# Mutating a nanobody against a bacterial STAS/SEC14 domain protein

Target, a bacterial STAS/SEC14 domain-containing protein: MLEILDSRDDVIAIKMSHKITGADLETTMDCLVEALAKHEIIHVFVETEAIDGIEISALPSHMARAMPLFGKLDRFGRVAVVADQAWVRLESRLESALLPNISYRAYTPEEREQALAWACGISP

Starting nanobody: EVQLVESGGGLVQPGGSLRLSCAASGRTSDVLIKGWYRQAPGKGRELVAGIVAINDTTGYADSVKGRFTISRDNAKNTLYLQMNSLRPEDTAVYYCAFATRIFFLGGGGGFAYWGQGTLVTVSS

The site is largely hydrophobic and helical. The nanobody's CDR1, CDR2 and framework lie along the target's Trp87 to Leu98, while CDR3 reaches the target's Leu69 and Phe70 and the strand residues Val44, Val79 and Tyr104. Numbering is sequential along each chain, not an antibody scheme.

Every structure and effect described here is computed, with no laboratory measurement behind it. Each candidate is made from, and compared with, the current lead, which is initially the starting nanobody.

## G50S and G110A

Together, G50S and G110A are expected to reduce affinity. The two glycines, in CDR2 and CDR3, only graze the target's Leu94 and Glu91, respectively. The candidate has no reliable pose, so neither mutation can be singled out.

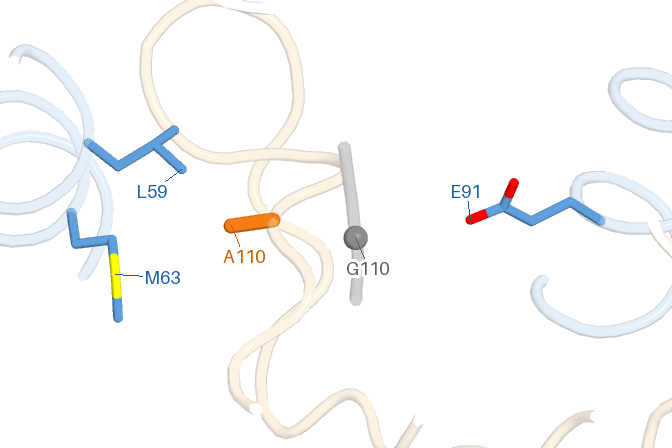
G110A, overlaid on the earlier pose near target Leu59, Met63 and Glu91, with the old side chain gray, the new orange and target residues blue. Dashes in these pictures mark polar contacts in a single prediction; the description keeps to bonds found in a majority of the models.

## F104D and F111I

Combining F104D and F111I in CDR3 is expected to reduce affinity. The binder's Phe104 sits among target Val44, Phe76, Val79 and Tyr104, and its Phe111 rests on target Glu91. No dependable complex emerges, but burying a charged aspartate in that hydrophobic pocket is a plausible cost.

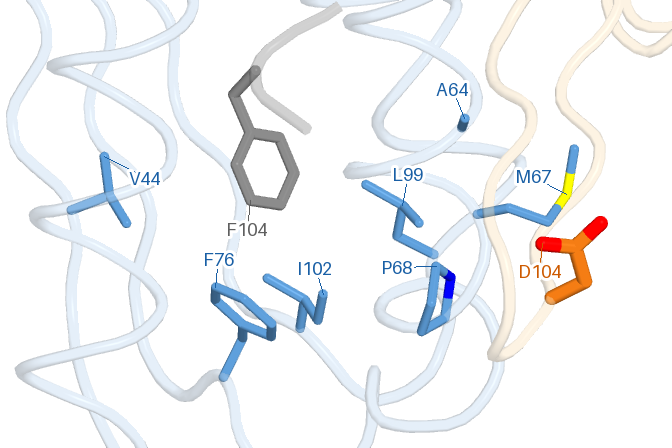
F104D, overlaid on the earlier pose, with target Val44, Phe76 and Leu99.

## L32Y and F111M

The candidate carrying L32Y and F111M is expected to reduce affinity. In the current lead, CDR1's Leu32 meets target Leu98, and Phe111 meets target Glu91. Tyrosine adds bulk and a hydroxyl, while methionine replaces a rigid ring with a flexible chain. With the pose uncertain, their effects cannot be separated.

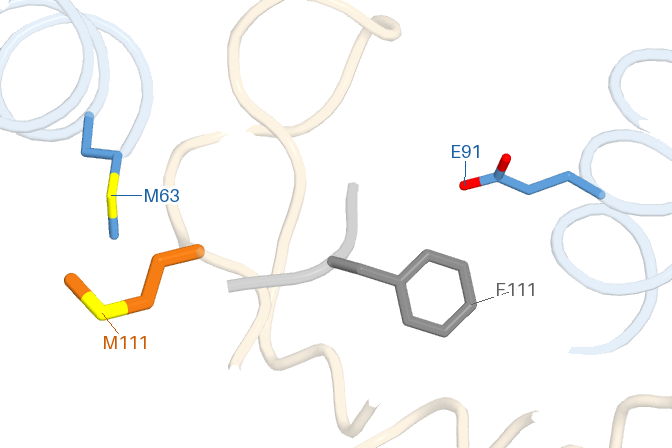
F111M, overlaid on the earlier pose, with target Met63 and Glu91.

## F103R

F103R is expected to leave affinity about unchanged. This CDR3 residue gives up packing on target Val88, forms a salt bridge with target Glu91 and keeps its backbone hydrogen bond to target Glu95. The charge pair may offset the lost hydrophobic contact. The mutation is not carried forward.

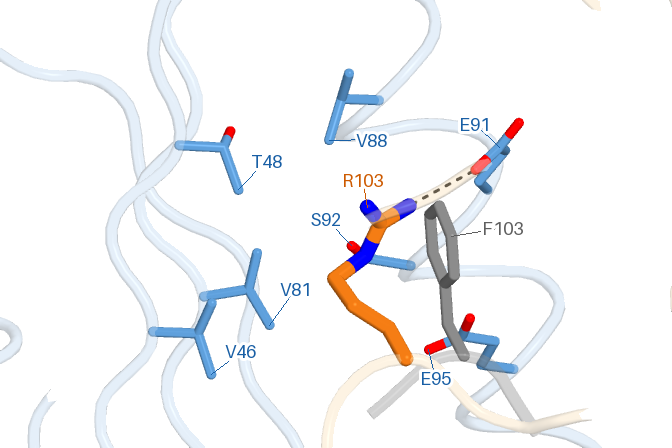
F103R with target Val88, Glu91 and Glu95.

## G59S and G107R

Introducing G59S and G107R is expected to reduce affinity. Gly59 in CDR2 lies at the edge of target Leu90 and Leu94, and Gly107 in CDR3 brushes target Met16, Leu25 and His62. Polar side chains may suit these mostly nonpolar surroundings poorly, though there is no trustworthy pose to confirm it.

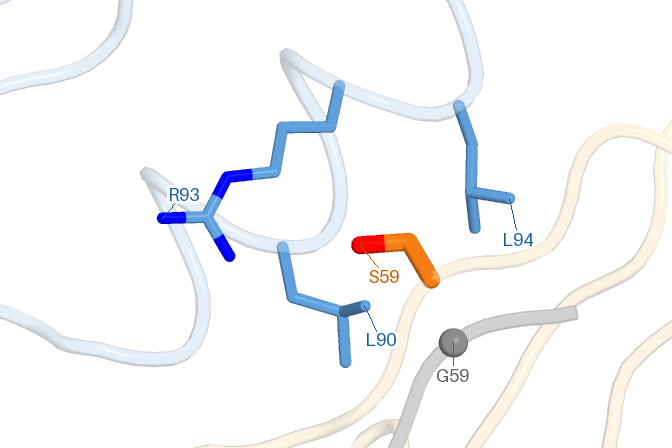
G59S with target Leu90, Arg93 and Leu94.

## G50D and L105F

G50D with L105F is expected to reduce affinity. The first places a charge near target Leu94. The second enlarges a CDR3 leucine already fitted against target Leu69, Phe70 and Phe76. Either could disturb the fit, and the candidate cannot be placed with confidence.

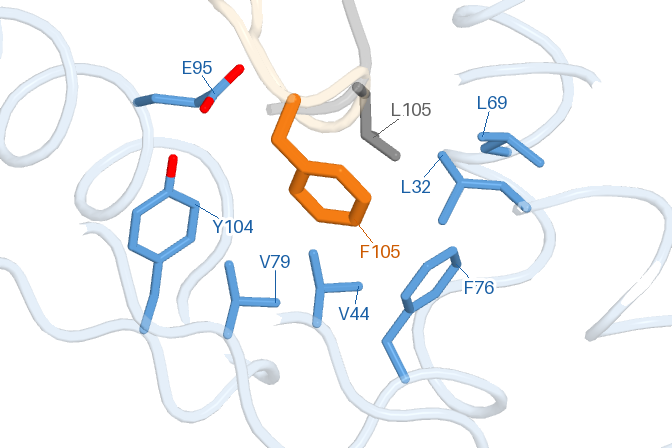
L105F with target Leu69, Phe76 and Val79.

## V52L and F104L

The pair V52L and F104L is expected to reduce affinity. CDR2's Val52 lies on target Leu94 and Leu98, and Phe104 occupies the pocket by target Val44 and Phe76. Both replacements remain hydrophobic, which suggests that size and shape also matter, although the new contacts are unresolved.

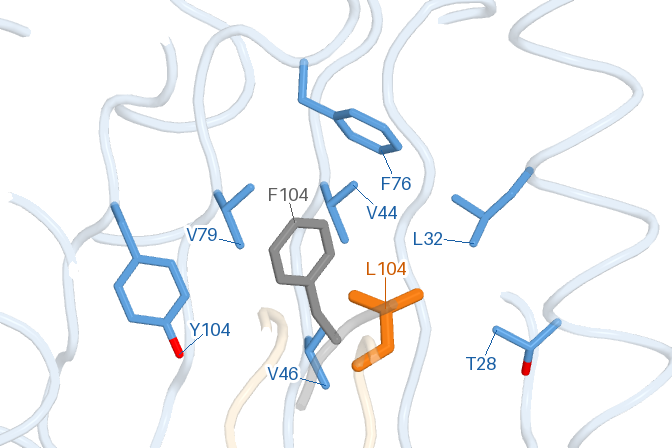
F104L with target Val44, Phe76, Val79 and Tyr104.

## L32V and G107S

Making L32V and G107S is expected to reduce affinity. Valine shortens the side chain facing target Leu98, and serine restricts a flexible CDR3 position near target His62. The modelled complex is too uncertain to show which matters.

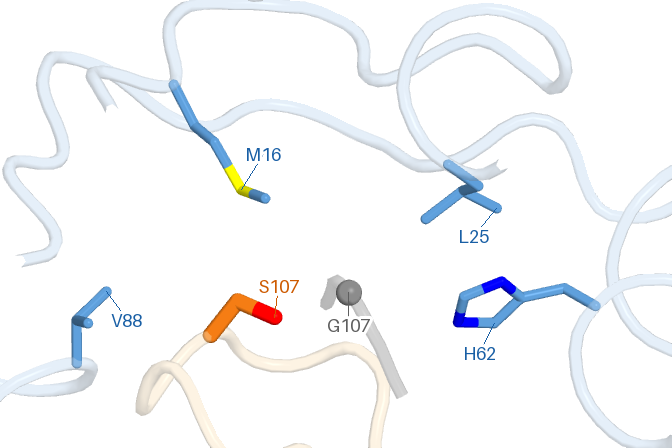
G107S, overlaid on the earlier pose, with target Met16, Leu25 and His62.

## L32I

L32I alone is expected to reduce affinity. Isoleucine matches leucine in size but branches closer to the backbone, and the candidate again lacks a credible pose. Leucine's particular shape may suit target Leu98 or the CDR1 loop itself, a reading consistent with the tyrosine and valine candidates.

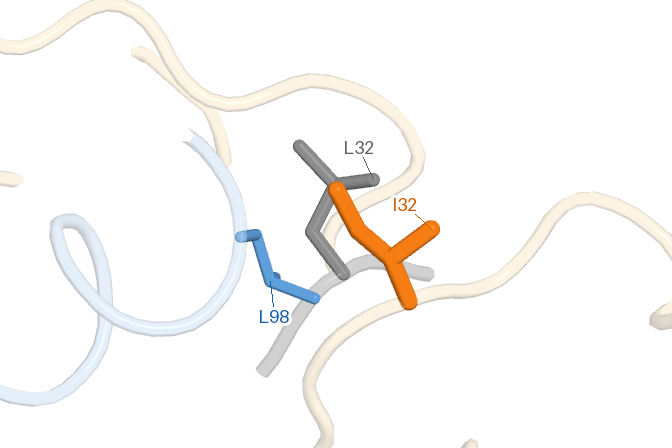
L32I with target Leu98.

## T57V and R101M

Together, T57V and R101M are expected to enhance affinity. In CDR2, valine keeps threonine's contact with target Ala97 while replacing a hydroxyl with a methyl group. In CDR3, Arg101 lies on target Phe70, whereas Met101 lies on target Met63. Elsewhere, the binder's Phe104 gains target Leu99 and its Leu105 loses target Phe76.

Both mutations make a nonpolar contact less polar, which may explain their joint benefit. This candidate becomes the current lead.

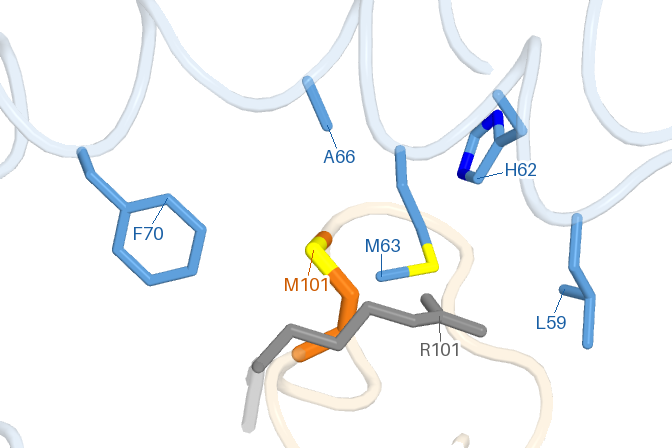
R101M with target Met63, Ala66 and Phe70.

## T100I and I102L

The CDR3 mutations T100I and I102L are expected to enhance affinity greatly. Thr100 scarcely reaches target Met63, but isoleucine packs against it. Leu102 keeps its predecessor's partners, target Phe70, Glu95 and Leu99, and the binder's Ile54 gains target Leu98. Fuller burial of Met63 is an appealing explanation, but a better-shaped residue at 102 could contribute too. Both mutations are carried forward.

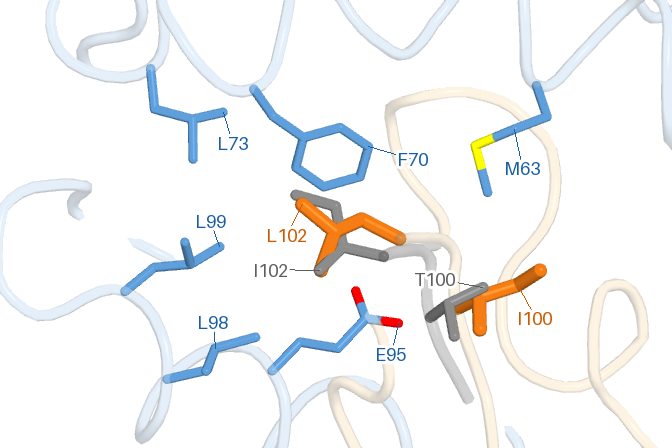
T100I and I102L with target Met63, Phe70, Glu95 and Leu99.

## V52I and L105I

V52I combined with L105I is expected to reduce affinity sharply. Ile52 keeps target Leu98 but loses Leu94. Ile105 touches target Ala66 and Leu69, giving up Phe70 and the backbone hydrogen bond to His62.

The whole pose shifts. Framework Tyr37 and Arg45 pick up target Leu90, while binder Leu32 leaves target Leu98 and binder Leu47 leaves target Leu90 and Glu91. Even conservative changes seem able to unseat this interface.

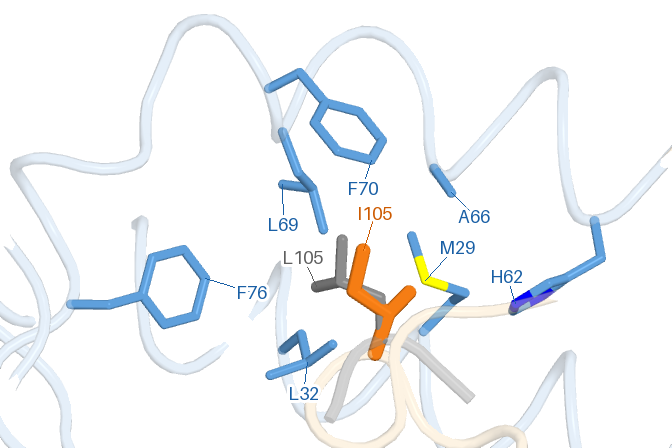
L105I with target His62, Ala66, Leu69 and Phe70.

## G59F and I100M

Introducing G59F and I100M is expected to reduce affinity by a wide margin. Phenylalanine adds a large ring beside target Leu90 and Leu94, and methionine replaces the branched side chain on target Met63. Crowding at position 59 is conceivable, but no reliable structure is available to assign the loss.

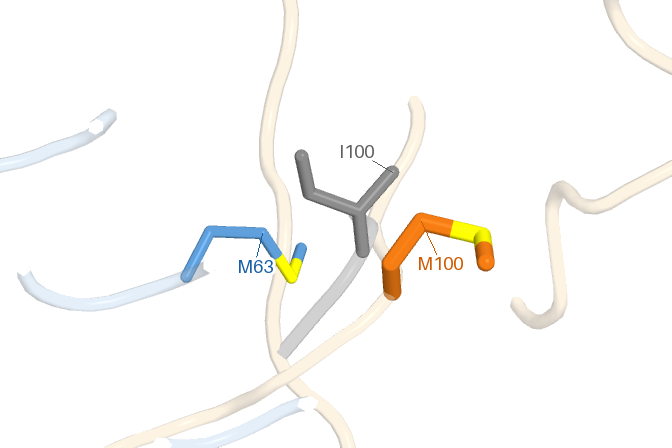
I100M, overlaid on the earlier pose, with target Met63.

## M101T

M101T is expected to reduce affinity. In the current lead, Met101 spans target Met63, Ala66 and Phe70, and threonine exchanges all of this for a hydrogen bond to target His62. Target Leu98 also passes from the binder's Ile54 to its Ile33. A long, uncharged side chain apparently serves this patch better than a short polar one.

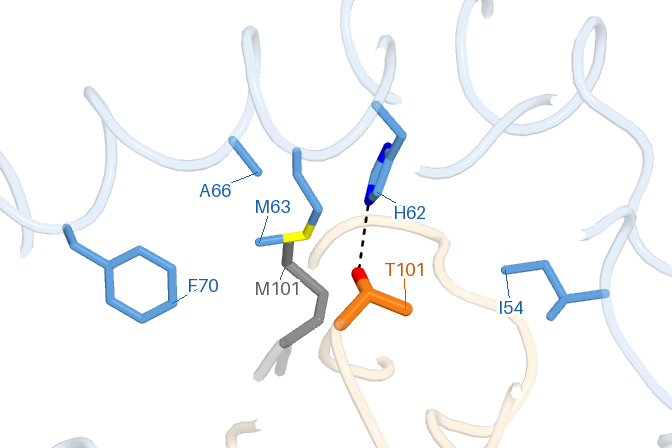
M101T with target His62, Met63, Ala66 and Phe70.

## G110E

G110E is expected to enhance affinity. In the current lead, Gly110 makes only glancing contact with target Ile54 and Leu59. Glutamate hydrogen-bonds to the backbone of target Gly53 and packs on target Trp87. The binder's Phe104 also gains target Leu73 and Ile102, while its Ile54 loses target Leu98.

Glutamate probably helps by reaching a polar partner that neither glycine nor the earlier alanine could engage with a side chain. This candidate becomes the current lead.

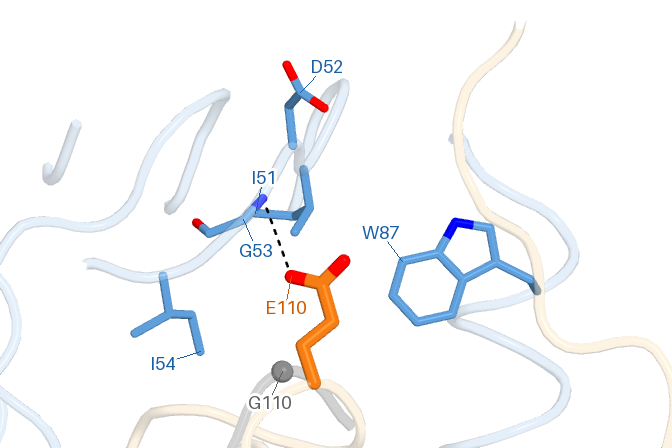
G110E with target Asp52, Gly53, Ile54 and Trp87.

## F103L and L105I

F103L paired with L105I is expected to reduce affinity severely. The pose changes: residue 103 moves from target Val88, Glu91 and Glu95 to Ala66, Leu69 and Phe70, which Leu105 partly covers in the current lead. Residue 105 moves to target Met16 and Thr28. The binder's Met101 loses target Met63, and its Leu102 loses target Phe70 and Glu95. Both L105I candidates thus shift, though neither isolates that mutation.

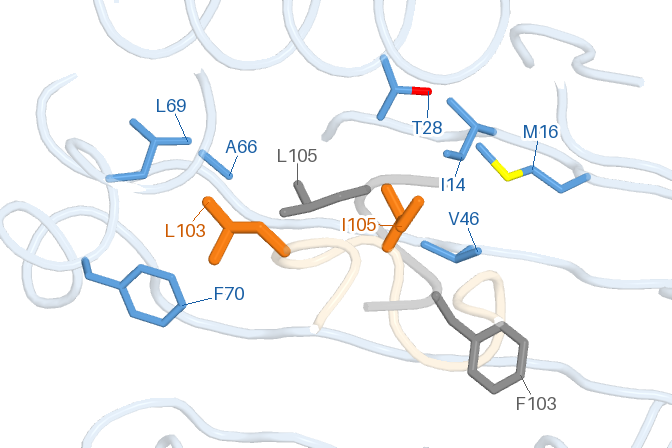
F103L and L105I, with the old binder laid onto the new pose, near target Met16, Thr28, Leu69 and Phe70.

## V57T and F103L

The combination of V57T and F103L is expected to reduce affinity markedly. Thr57 still touches target Ala97. Leu103 keeps the backbone hydrogen bond to target Glu95 but packs on Val81 instead of Val88, Glu91 and Glu95. The binder's Phe104 loses target Leu73 and Ile102, and its Glu110 trades the bond to target Gly53 for contact with target Ile54. The disturbance seems to spread along CDR3, though the restored hydroxyl at 57 may also cost something.

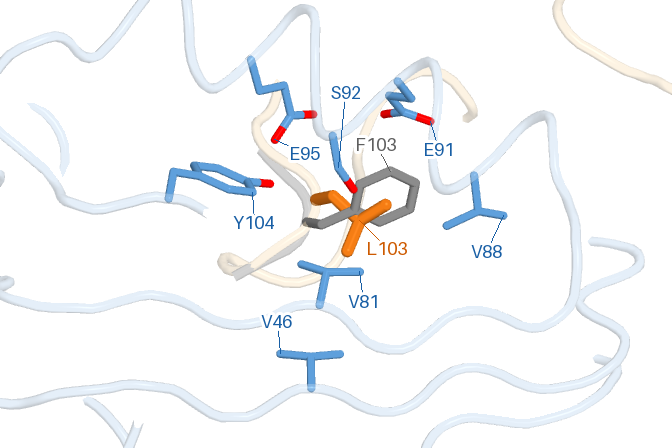
F103L with target Val81, Val88, Glu91 and Glu95.

## F103L and F111Y

F103L alongside F111Y is expected to reduce affinity. Leu103 again turns to target Val81, while Tyr111 keeps target Leu59 and His62 and adds Met63. The binder's Leu102 gains target Leu73, but its Phe104 loses target Leu73 and Ile102, and its Gly106 loses the backbone hydrogen bond to target His62.

Every F103L candidate fares worse, although each has a second mutation. Leucine may lack both phenylalanine's broad face and arginine's ability to pair with Glu91.

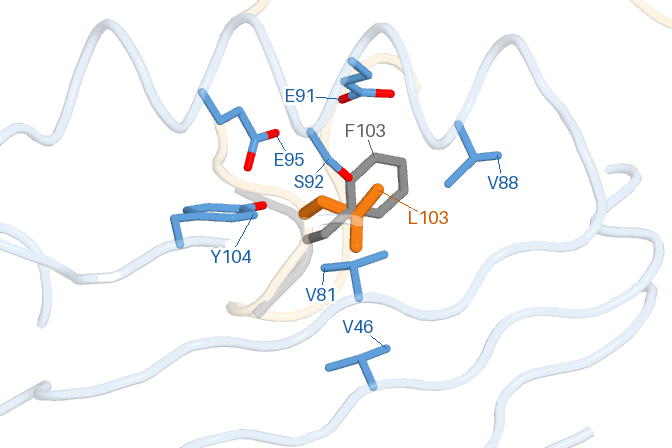
F103L with target Val81, Val88, Glu91 and Glu95.

## The final design

The best design carries T57V, T100I, R101M, I102L and G110E. Its modelled interface is confident, and its predicted affinity is far higher than that of the starting nanobody.

Final sequence: EVQLVESGGGLVQPGGSLRLSCAASGRTSDVLIKGWYRQAPGKGRELVAGIVAINDVTGYADSVKGRFTISRDNAKNTLYLQMNSLRPEDTAVYYCAFAIMLFFLGGGGEFAYWGQGTLVTVSS

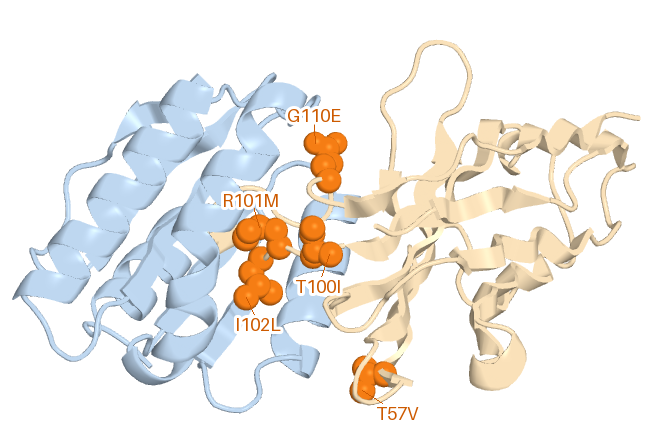
The final complex, with the target pale blue, the binder pale orange and side chains that differ from the start as orange spheres.

## What this target wants from a binder

The predictions favor a hydrophobic CDR3 core. Binder Ile100 and Met101 cover target Met63, Leu102 and Leu105 meet target Phe70, and Phe104 fills the pocket around target Val44, Phe76 and Val79. Position 103 suits phenylalanine, with arginine an even exchange in the starting design. Hydrogen bonds supplement this packing, from the CDR3 backbone to target His62 and Glu95, and from Glu110 to the backbone of target Gly53. Phe111 rests on target Leu59 and His62.

Along the target's stretch from Trp87 to Leu98, the favored design uses aliphatic Leu32, Ile33, Val52 and Val57, supported by framework Tyr37 and Leu47.

The clearest mutations to avoid are L32I and M101T, each unfavorable alone. On evidence from pairs only, the predictions also discourage leucine at 103, replacing Val52, Phe104, Leu105 or Phe111, and adding side chains at glycines 50, 59 and 107. The target appears to reward hydrophobic residues of the right shape, and polar groups where they find a partner without sacrificing packing.